Researcher: The surface this antibody Fv covers is mostly helical, with a loop and the C-terminal tail at its edges. It belongs to a CCA-adding enzyme C-terminal domain-containing protein from Geomicrobium sp. JCM 19038.

Target: MPTDVELFYEGLVNHLTAENVHRAMTAQGRSRHKELVKRFNQLPIQSLRDLAITPTQMIKELHVKPGPWIQRLLHTLAVFVINKEIVNDKKLLLHKARELYDETSIT

Starting Fv: VH: EVQLVESGGGLVQPDGSLRLSCAVSGYSSVSDIYLNWIRQTPGKGLEWVASVNPQGETYYNPSVKGRITISRDGSKNTFYLQMNSLRAEDTAVYYCAKSLLYWGDLAFDVWGQGTLVTVSS VL: DIQLTQSPSSLSASVGDRVTITCRASKSLSLFGRNLLNWYQQKPGRAPKLLIYAASRLQSGVPSRFSGSGSGTHFTLTISSLQPEDFATYYCQQDFDTPLTFGQGTKVEIK

This is the structural model for those sequences.
Amino acid sequence: MPTDVELFYEGLVNHLTAENVHRAMTAQGRSRHKELVKRFNQLPIQSLRDLAITPTQMIKELHVKPGPWIQRLLHTLAVFVINKEIVNDKKLLLHKARELYDETSIT
Amino acid sequence: EVQLVESGGGLVQPDGSLRLSCAVSGYSSVSDIYLNWIRQTPGKGLEWVASVNPQGETYYNPSVKGRITISRDGSKNTFYLQMNSLRAEDTAVYYCAKSLLYWGDLAFDVWGQGTLVTVSS
Amino acid sequence: DIQLTQSPSSLSASVGDRVTITCRASKSLSLFGRNLLNWYQQKPGRAPKLLIYAASRLQSGVPSRFSGSGSGTHFTLTISSLQPEDFATYYCQQDFDTPLTFGQGTKVEIK
């Protein structure tokens, strides 16, 4: 049984939608697929676009140059939201982003 | 499952231009993919060239910045690498590859077969 | 730019041997609790194939005889029992910062 994070990434990659029901060839497969789609739709977010913060806002607020690290930070915040450790709120996410960024700049 | 196929390689004269394509299939759209171009030569090995993330932001190796542009077209489910002012050192096999994106990891988990670009001396 | 140096550059080994390849980074690759080093296998005329990501995580479909370890600046790829299909060139690659960079490669040959 996948974790909520695993389900989020499977849904993002595998398009857990009604049109994918036809791939479930058996009654058991169709039932499992419907259950996973239901759980996916109950996650706090279903895509990175659902986050209350954007890459542009993070670059602006952190006063840093764009780079691949911004994508990693975005995904890290998404995991905190999916695991319900942080509410999907711009102020809370910005605060967490600054904490995480500052921890990596100690060298 | 995602599949990537490059096309558009060939022979080109110095200072010429060439556009490479990377076609995406397997129920993925370009807006869901972190796409990378990597090139390979016997002398320089594997070299990352450019990336475009799902949000459309682009990143370039300084060695090619200003001469190379990565782009995407959602209506054709295809990524492009526009190469201008080509030099002999741009001769390489060019691969497109997608990043895994599990936890934001950028490891290249799916690769195309590669397309050869030869810049005549 | 982050330089990656692999050791050895080449090696000869027999089927069944344990093989260890190292990759040394010019700066720490630790970010948000993950070590951002990946390992690829490449056979002649083929695209590279991802084996290991985040230093130690095995990619789906990769045999369990492949393993990765290490942190910070020192990383290893281990093949616990070399098989005939494992004769290839192996590359480490960092995804910590741009430009993304690769090691120079390690060629594993049959002896």

Numbering runs sequentially along each chain. Antibody residues carry VH or VL, and unprefixed residues are the target's. How does the Fv sit?

Modeller: CDR-H3 reaches V5, Y9 and V79, while CDR-H2 lies against P55, G67 and Q71. The light chain covers P68, L73, L100 and T104, and both chains meet R72. Every structure and binding effect here is a computer prediction, with nothing measured.

Researcher: What does VH Q55E do? That CDR-H2 glutamine rests on P55 and hydrogen-bonds to Q71.

Modeller: It scores level with the starting design, which remains the running best. The glutamate only grazes Q71, while VH S31 gains a backbone hydrogen bond to R49. The glutamine's contacts seem dispensable, or their loss is offset.

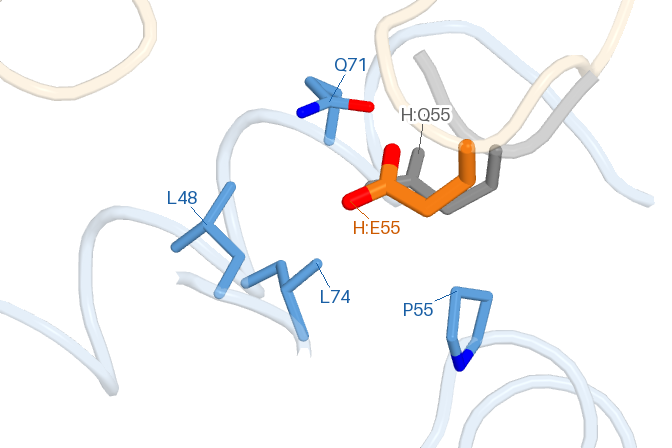
VH Q55E near P55, Q71 and L74, with the old side chain gray, the new one orange and target residues blue. These views use one predicted model apiece and draw its polar contacts as dashes; the discussion ignores those that don't recur across predictions.

Researcher: What about VH S28L with VL L36Y? The CDR-H1 serine brushes V13 and H15, and the CDR-L1 leucine lies against R72.

Modeller: Computed binding goes down sharply, so neither is kept. The mutant has no reliable docked arrangement from which to read contacts. Both side chains grow, so crowding is plausible, but neither can be singled out.

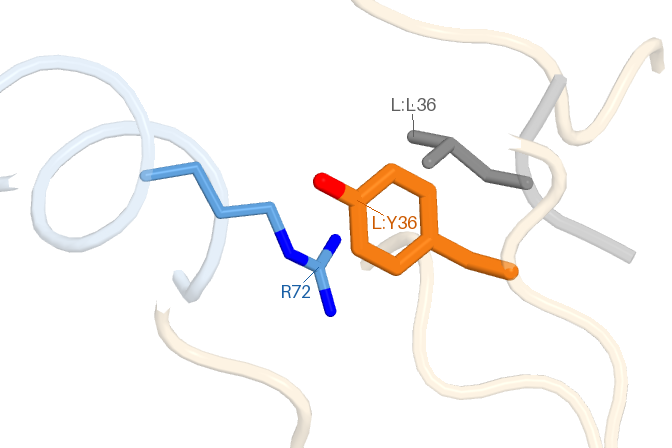
VL L36Y beside R72.

Researcher: And VH L101F in CDR-H3, where the leucine lightly touches Y9, Q71 and H75?

Modeller: That mutant scores below the running best and is dropped. Its placement on the target is uncertain, so I can only suggest that a rigid ring fits this spot less easily than leucine.

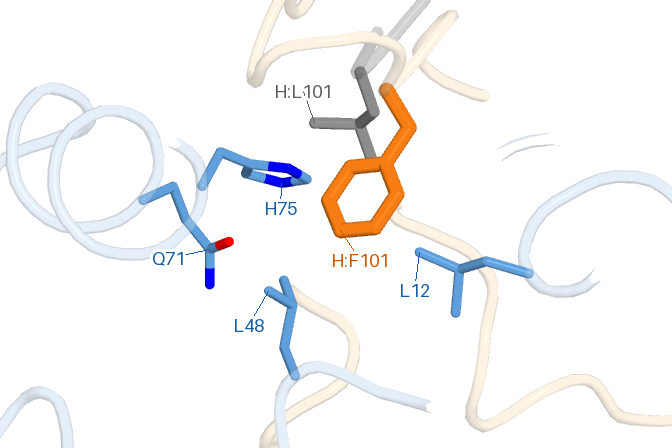
VH L101F among L12, L48, Q71 and H75.

Researcher: Take VH D105A with VL D95T. These aspartates, in CDR-H3 and CDR-L3, both form salt bridges with R72, and VL D95 adds a backbone hydrogen bond to it.

Modeller: The pair scores far below the running best, and both aspartates stay. No dependable binding geometry emerges. Removing both negative partners probably leaves the arginine's charge poorly compensated, though this doesn't tell us what each is worth alone.

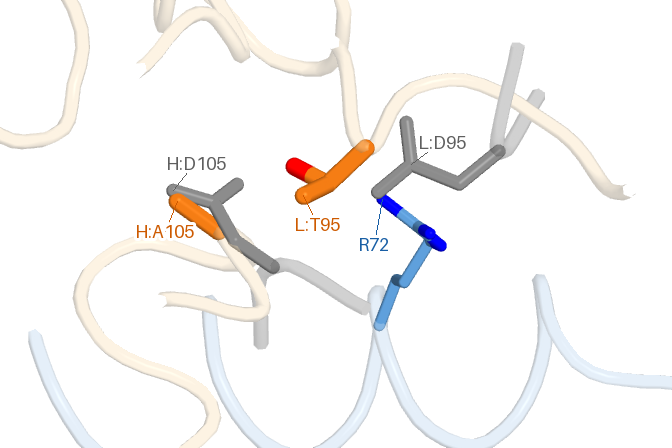
VL D95T and VH D105A around R72.

Researcher: How does VH Y102L fare? The CDR-H3 tyrosine sits against Y9.

Modeller: Computed binding holds steady, and the running best is unchanged. Leucine also packs against Y9, suggesting that an aromatic ring isn't required. VH L106 gains contact with R72 while VH D105 loses its salt bridge, so that one bridge may be replaceable.

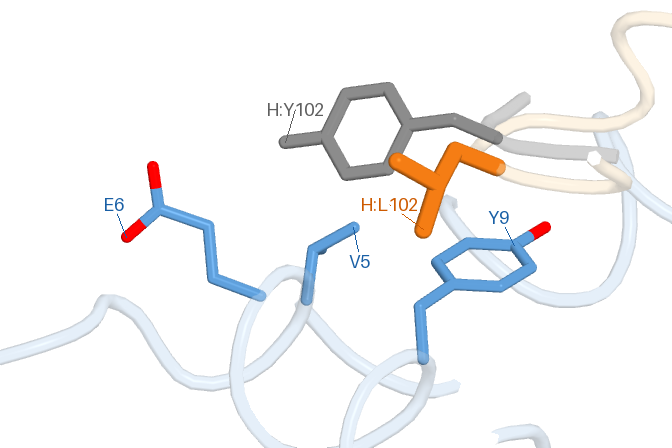
VH Y102L near V5, E6 and Y9.

Researcher: Its neighbour is a tryptophan that covers V5 and V79 and makes a backbone hydrogen bond to Y9. What happens with VH W103E?

Modeller: Computed binding goes up, and this mutant becomes the running best. Glutamate keeps those contacts and also packs against Y9. Its methylene groups can lie on nonpolar surface while the carboxylate may stay in water, so perhaps a slimmer side chain fits more comfortably. No new salt bridge accounts for the gain.

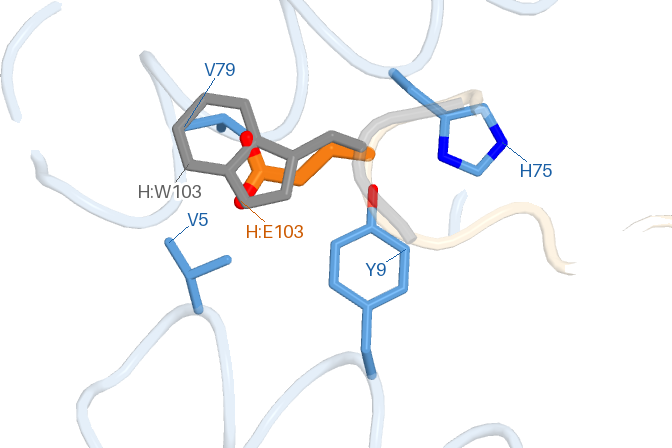
VH W103E with V5, Y9, H75 and V79.

Researcher: On that background, consider VH Q55E together with VL L36A. The glutamine contacts P55 and Q71, and the leucine contacts R72.

Modeller: This scores above the running best, and both mutations carry forward. VH E55 keeps the P55 contact without the Q71 hydrogen bond, and VL A36 only skims R72. VL L31 now reaches R72 and I106, although VL R34 brings a like charge close to R72. The smaller alanine may let CDR-L1 settle differently. VH Q55E was neutral alone, but on an earlier background, so the credit stays with the pair.

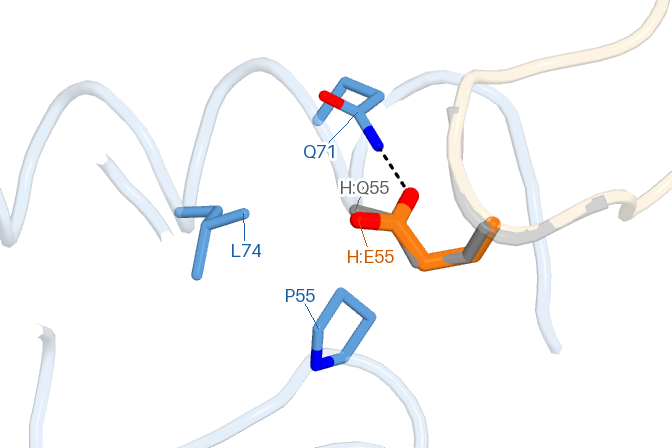
VH Q55E beside P55, Q71 and L74.

Researcher: What of VH E57Y? That CDR-H2 glutamate has no lasting contact with the target.

Modeller: Up goes computed binding, making this the new running best. The tyrosine packs against I59, P66 and I70, and VL R34 is no longer close to R72. A broad ring suits that nonpolar patch, and covering it is the likely source of the gain.

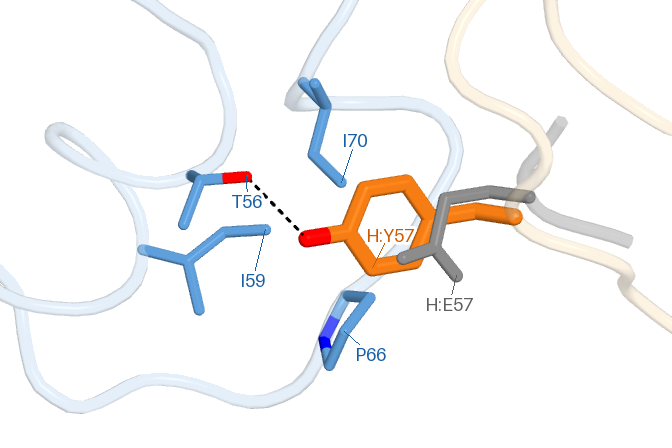
VH E57Y with T56, I59, P66 and I70.

Researcher: In the same loop, what does VH N53D do? The asparagine makes only glancing contact with I70 and Q71.

Modeller: The mutant scores above the running best and takes its place. Aspartate touches the same two residues just as lightly. It adds a negative charge with almost the same shape, but the contacts don't explain the improvement.

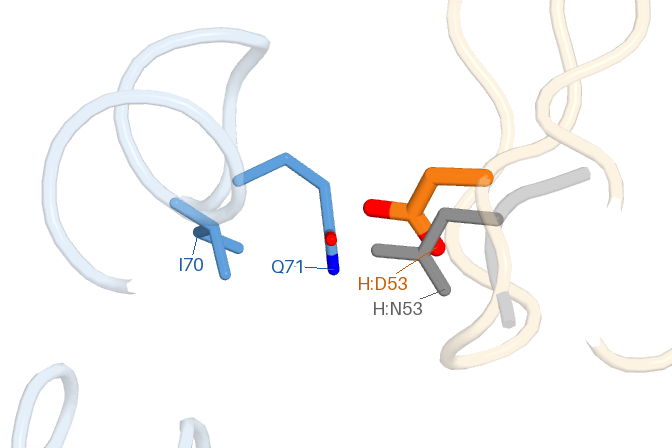
VH N53D near I70 and Q71.

Researcher: Now VL F32G with VL F96S. The first phenylalanine, in CDR-L1, packs against R72, L73, L100 and T104, and the second, in CDR-L3, against I106.

Modeller: Computed binding goes down, and both rings are retained. Glycine scarcely reaches T104, serine only brushes R72, and VH L106 loses contact with P68. Lost nonpolar packing is the likely cost, though the two mutations can't be weighed separately.

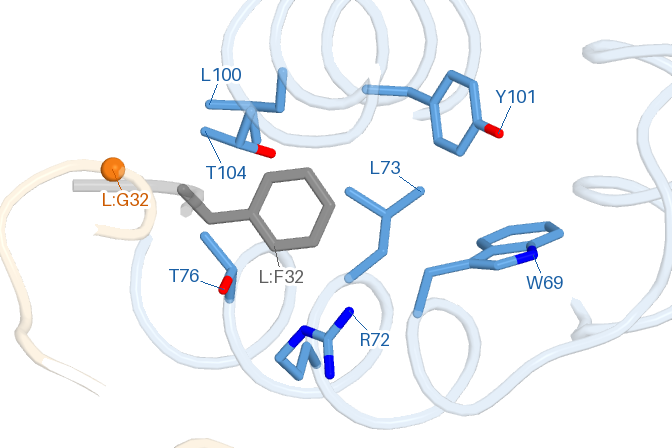
VL F32G with surrounding residues including R72, L73, L100 and T104.

Researcher: And VL S30I, at a CDR-L1 serine that makes no consistent target contact?

Modeller: It scores about even with the running best and isn't adopted. Isoleucine finds no steady partner either, which probably explains why. VH Y102 gains a hydrogen bond to E10, and VL F32 adds contacts with W69 and Y101, without a net benefit.

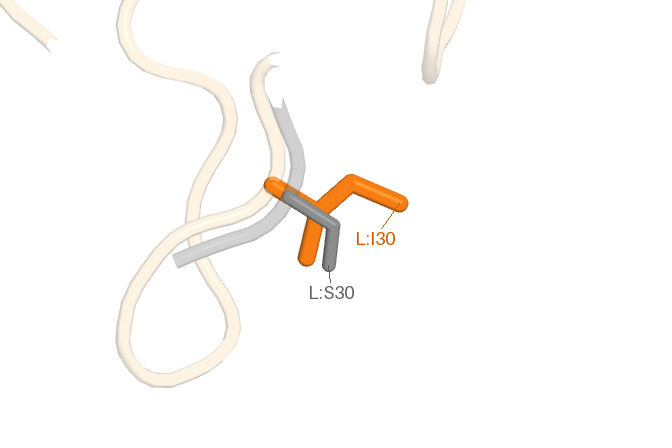
VL S30I, with no target residue close enough to be drawn.

Researcher: What does VL F96Y give, where the phenylalanine rests on I106?

Modeller: There is no appreciable change in computed binding, so the running best stands. Tyrosine keeps the I106 contact and hydrogen-bonds to the backbone of S105. VH D32 gains a salt bridge with R49, while VL D95 loses its backbone hydrogen bond to R72. These changes may cancel, and an exposed hydrogen bond often adds little because water offers the same.

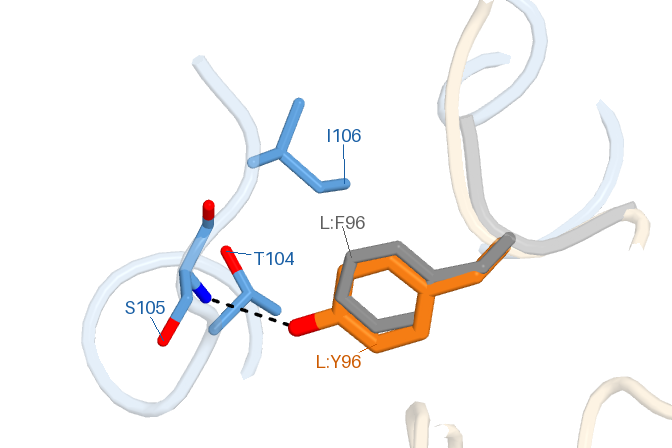
VL F96Y beside T104, S105 and I106.

Researcher: Suppose VH Y57E and VL A36L restore two starting residues. The tyrosine covers I59, P66 and I70, and the alanine hardly meets R72.

Modeller: That mutant scores below the running best and is set aside. Glutamate holds only P66, and leucine still just grazes R72. VH L106 loses R72, and VL L31 loses I106. Uncovering the nonpolar patch fits the earlier gain from tyrosine, but the leucine may contribute too.

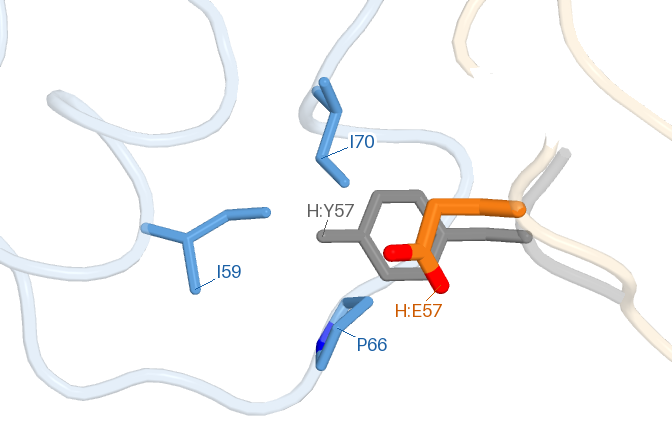
VH Y57E with I59, P66 and I70.

Researcher: How about VH Y59V with VH E103I? The CDR-H2 tyrosine lies on G67 and hydrogen-bonds to its backbone, and the glutamate packs against V5 and V79.

Modeller: Computed binding goes down steeply, and neither mutation carries forward. Valine has no stable target contact, while isoleucine packs against V5, Y9 and V79. VH Y57 gains a hydrogen bond to T56 but loses I70, VH P54 loses Q71, and VH L101 loses its backbone hydrogen bond to H75. Valine probably lacks the reach and hydroxyl to hold G67, but the branched isoleucine could also disturb CDR-H3.

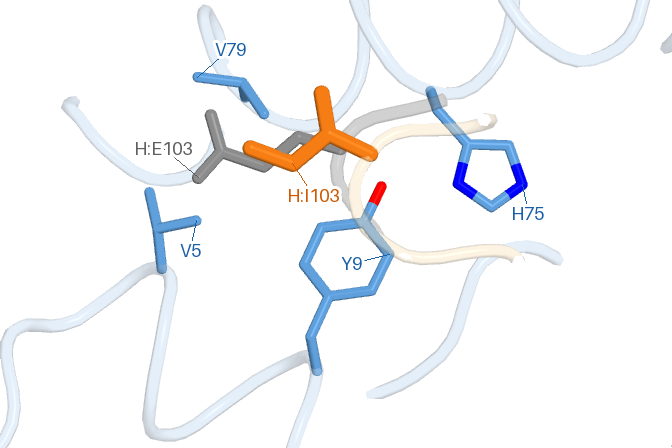
VH E103I with V5, Y9, H75 and V79.

Researcher: And VL F32N alone, replacing the ring that contacts R72, L73, L100 and T104?

Modeller: It scores far below the running best and is discarded. The Fv shifts on the target, leaving asparagine in faint contact with the target's E103. VH L106 loses R72, and VL L31 and VL F96 both lose I106. The ring appears to anchor this side, where a small polar amide cannot replace its packing. The contacts don't settle why the glycine double mutant suffers less.

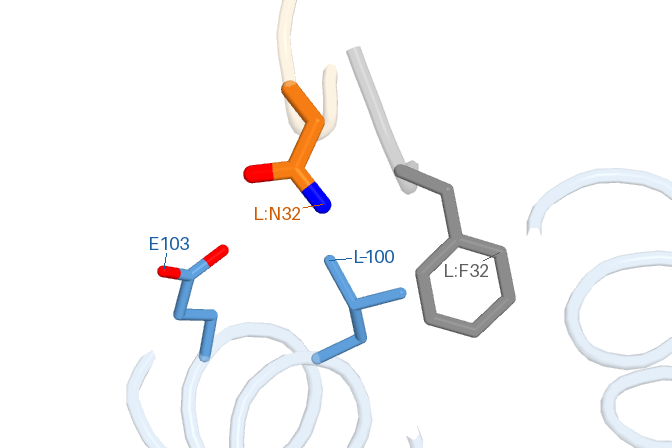
VL F32N near the target's L100 and E103, with the old binder laid onto the new pose.

Researcher: Which design comes out best overall?

Modeller: The one carrying VH N53D, VH Q55E, VH E57Y, VH W103E and VL L36A. It scores far above the starting design, and its interface is predicted with confidence.

Final Fv: VH: EVQLVESGGGLVQPDGSLRLSCAVSGYSSVSDIYLNWIRQTPGKGLEWVASVDPEGYTYYNPSVKGRITISRDGSKNTFYLQMNSLRAEDTAVYYCAKSLLYEGDLAFDVWGQGTLVTVSS VL: DIQLTQSPSSLSASVGDRVTITCRASKSLSLFGRNALNWYQQKPGRAPKLLIYAASRLQSGVPSRFSGSGSGTHFTLTISSLQPEDFATYYCQQDFDTPLTFGQGTKVEIK

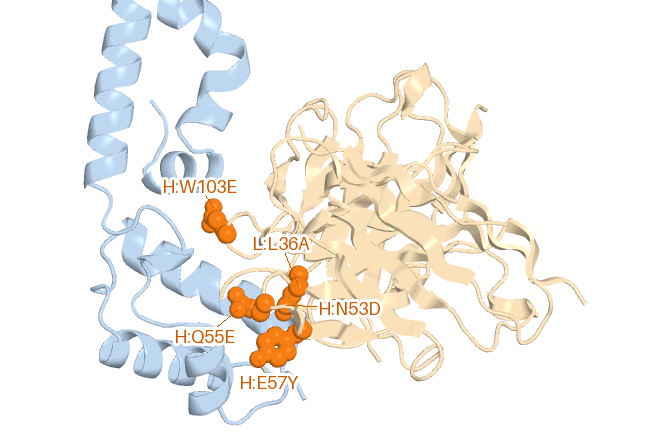
The whole final complex, with the target pale blue, the binder pale orange and side chains that differ from the start as orange spheres.

Researcher: So what does this target want from a binder?

Modeller: The predictions favor aromatic rings on two largely nonpolar patches: VL F32 against R72, L73, L100 and T104, and VH Y57 across I59, P66 and I70. They also favor acidic partners for R72, supplied by VL D95 and VH D105, with VL L31 and VH L106 packing alongside.

In CDR-H3, VH E103 is preferred to tryptophan against V5 and V79, and VH L101 to phenylalanine. Aspartate is favored at VH 53, for unclear reasons. Tyrosine or leucine serves at VH 102, and phenylalanine or tyrosine at VL 96. On the evidence of paired mutations only, keep VH Y59 on G67 and a small side chain at VL 36.

The predictions argue against a small or polar residue at VL 32, removing both acids from R72, or adding bulk at VH 28 and VL 36 together. Extra hydrogen bonds at the rim, or a hydrophobic side chain that reaches no target residue, bring no computed gain here.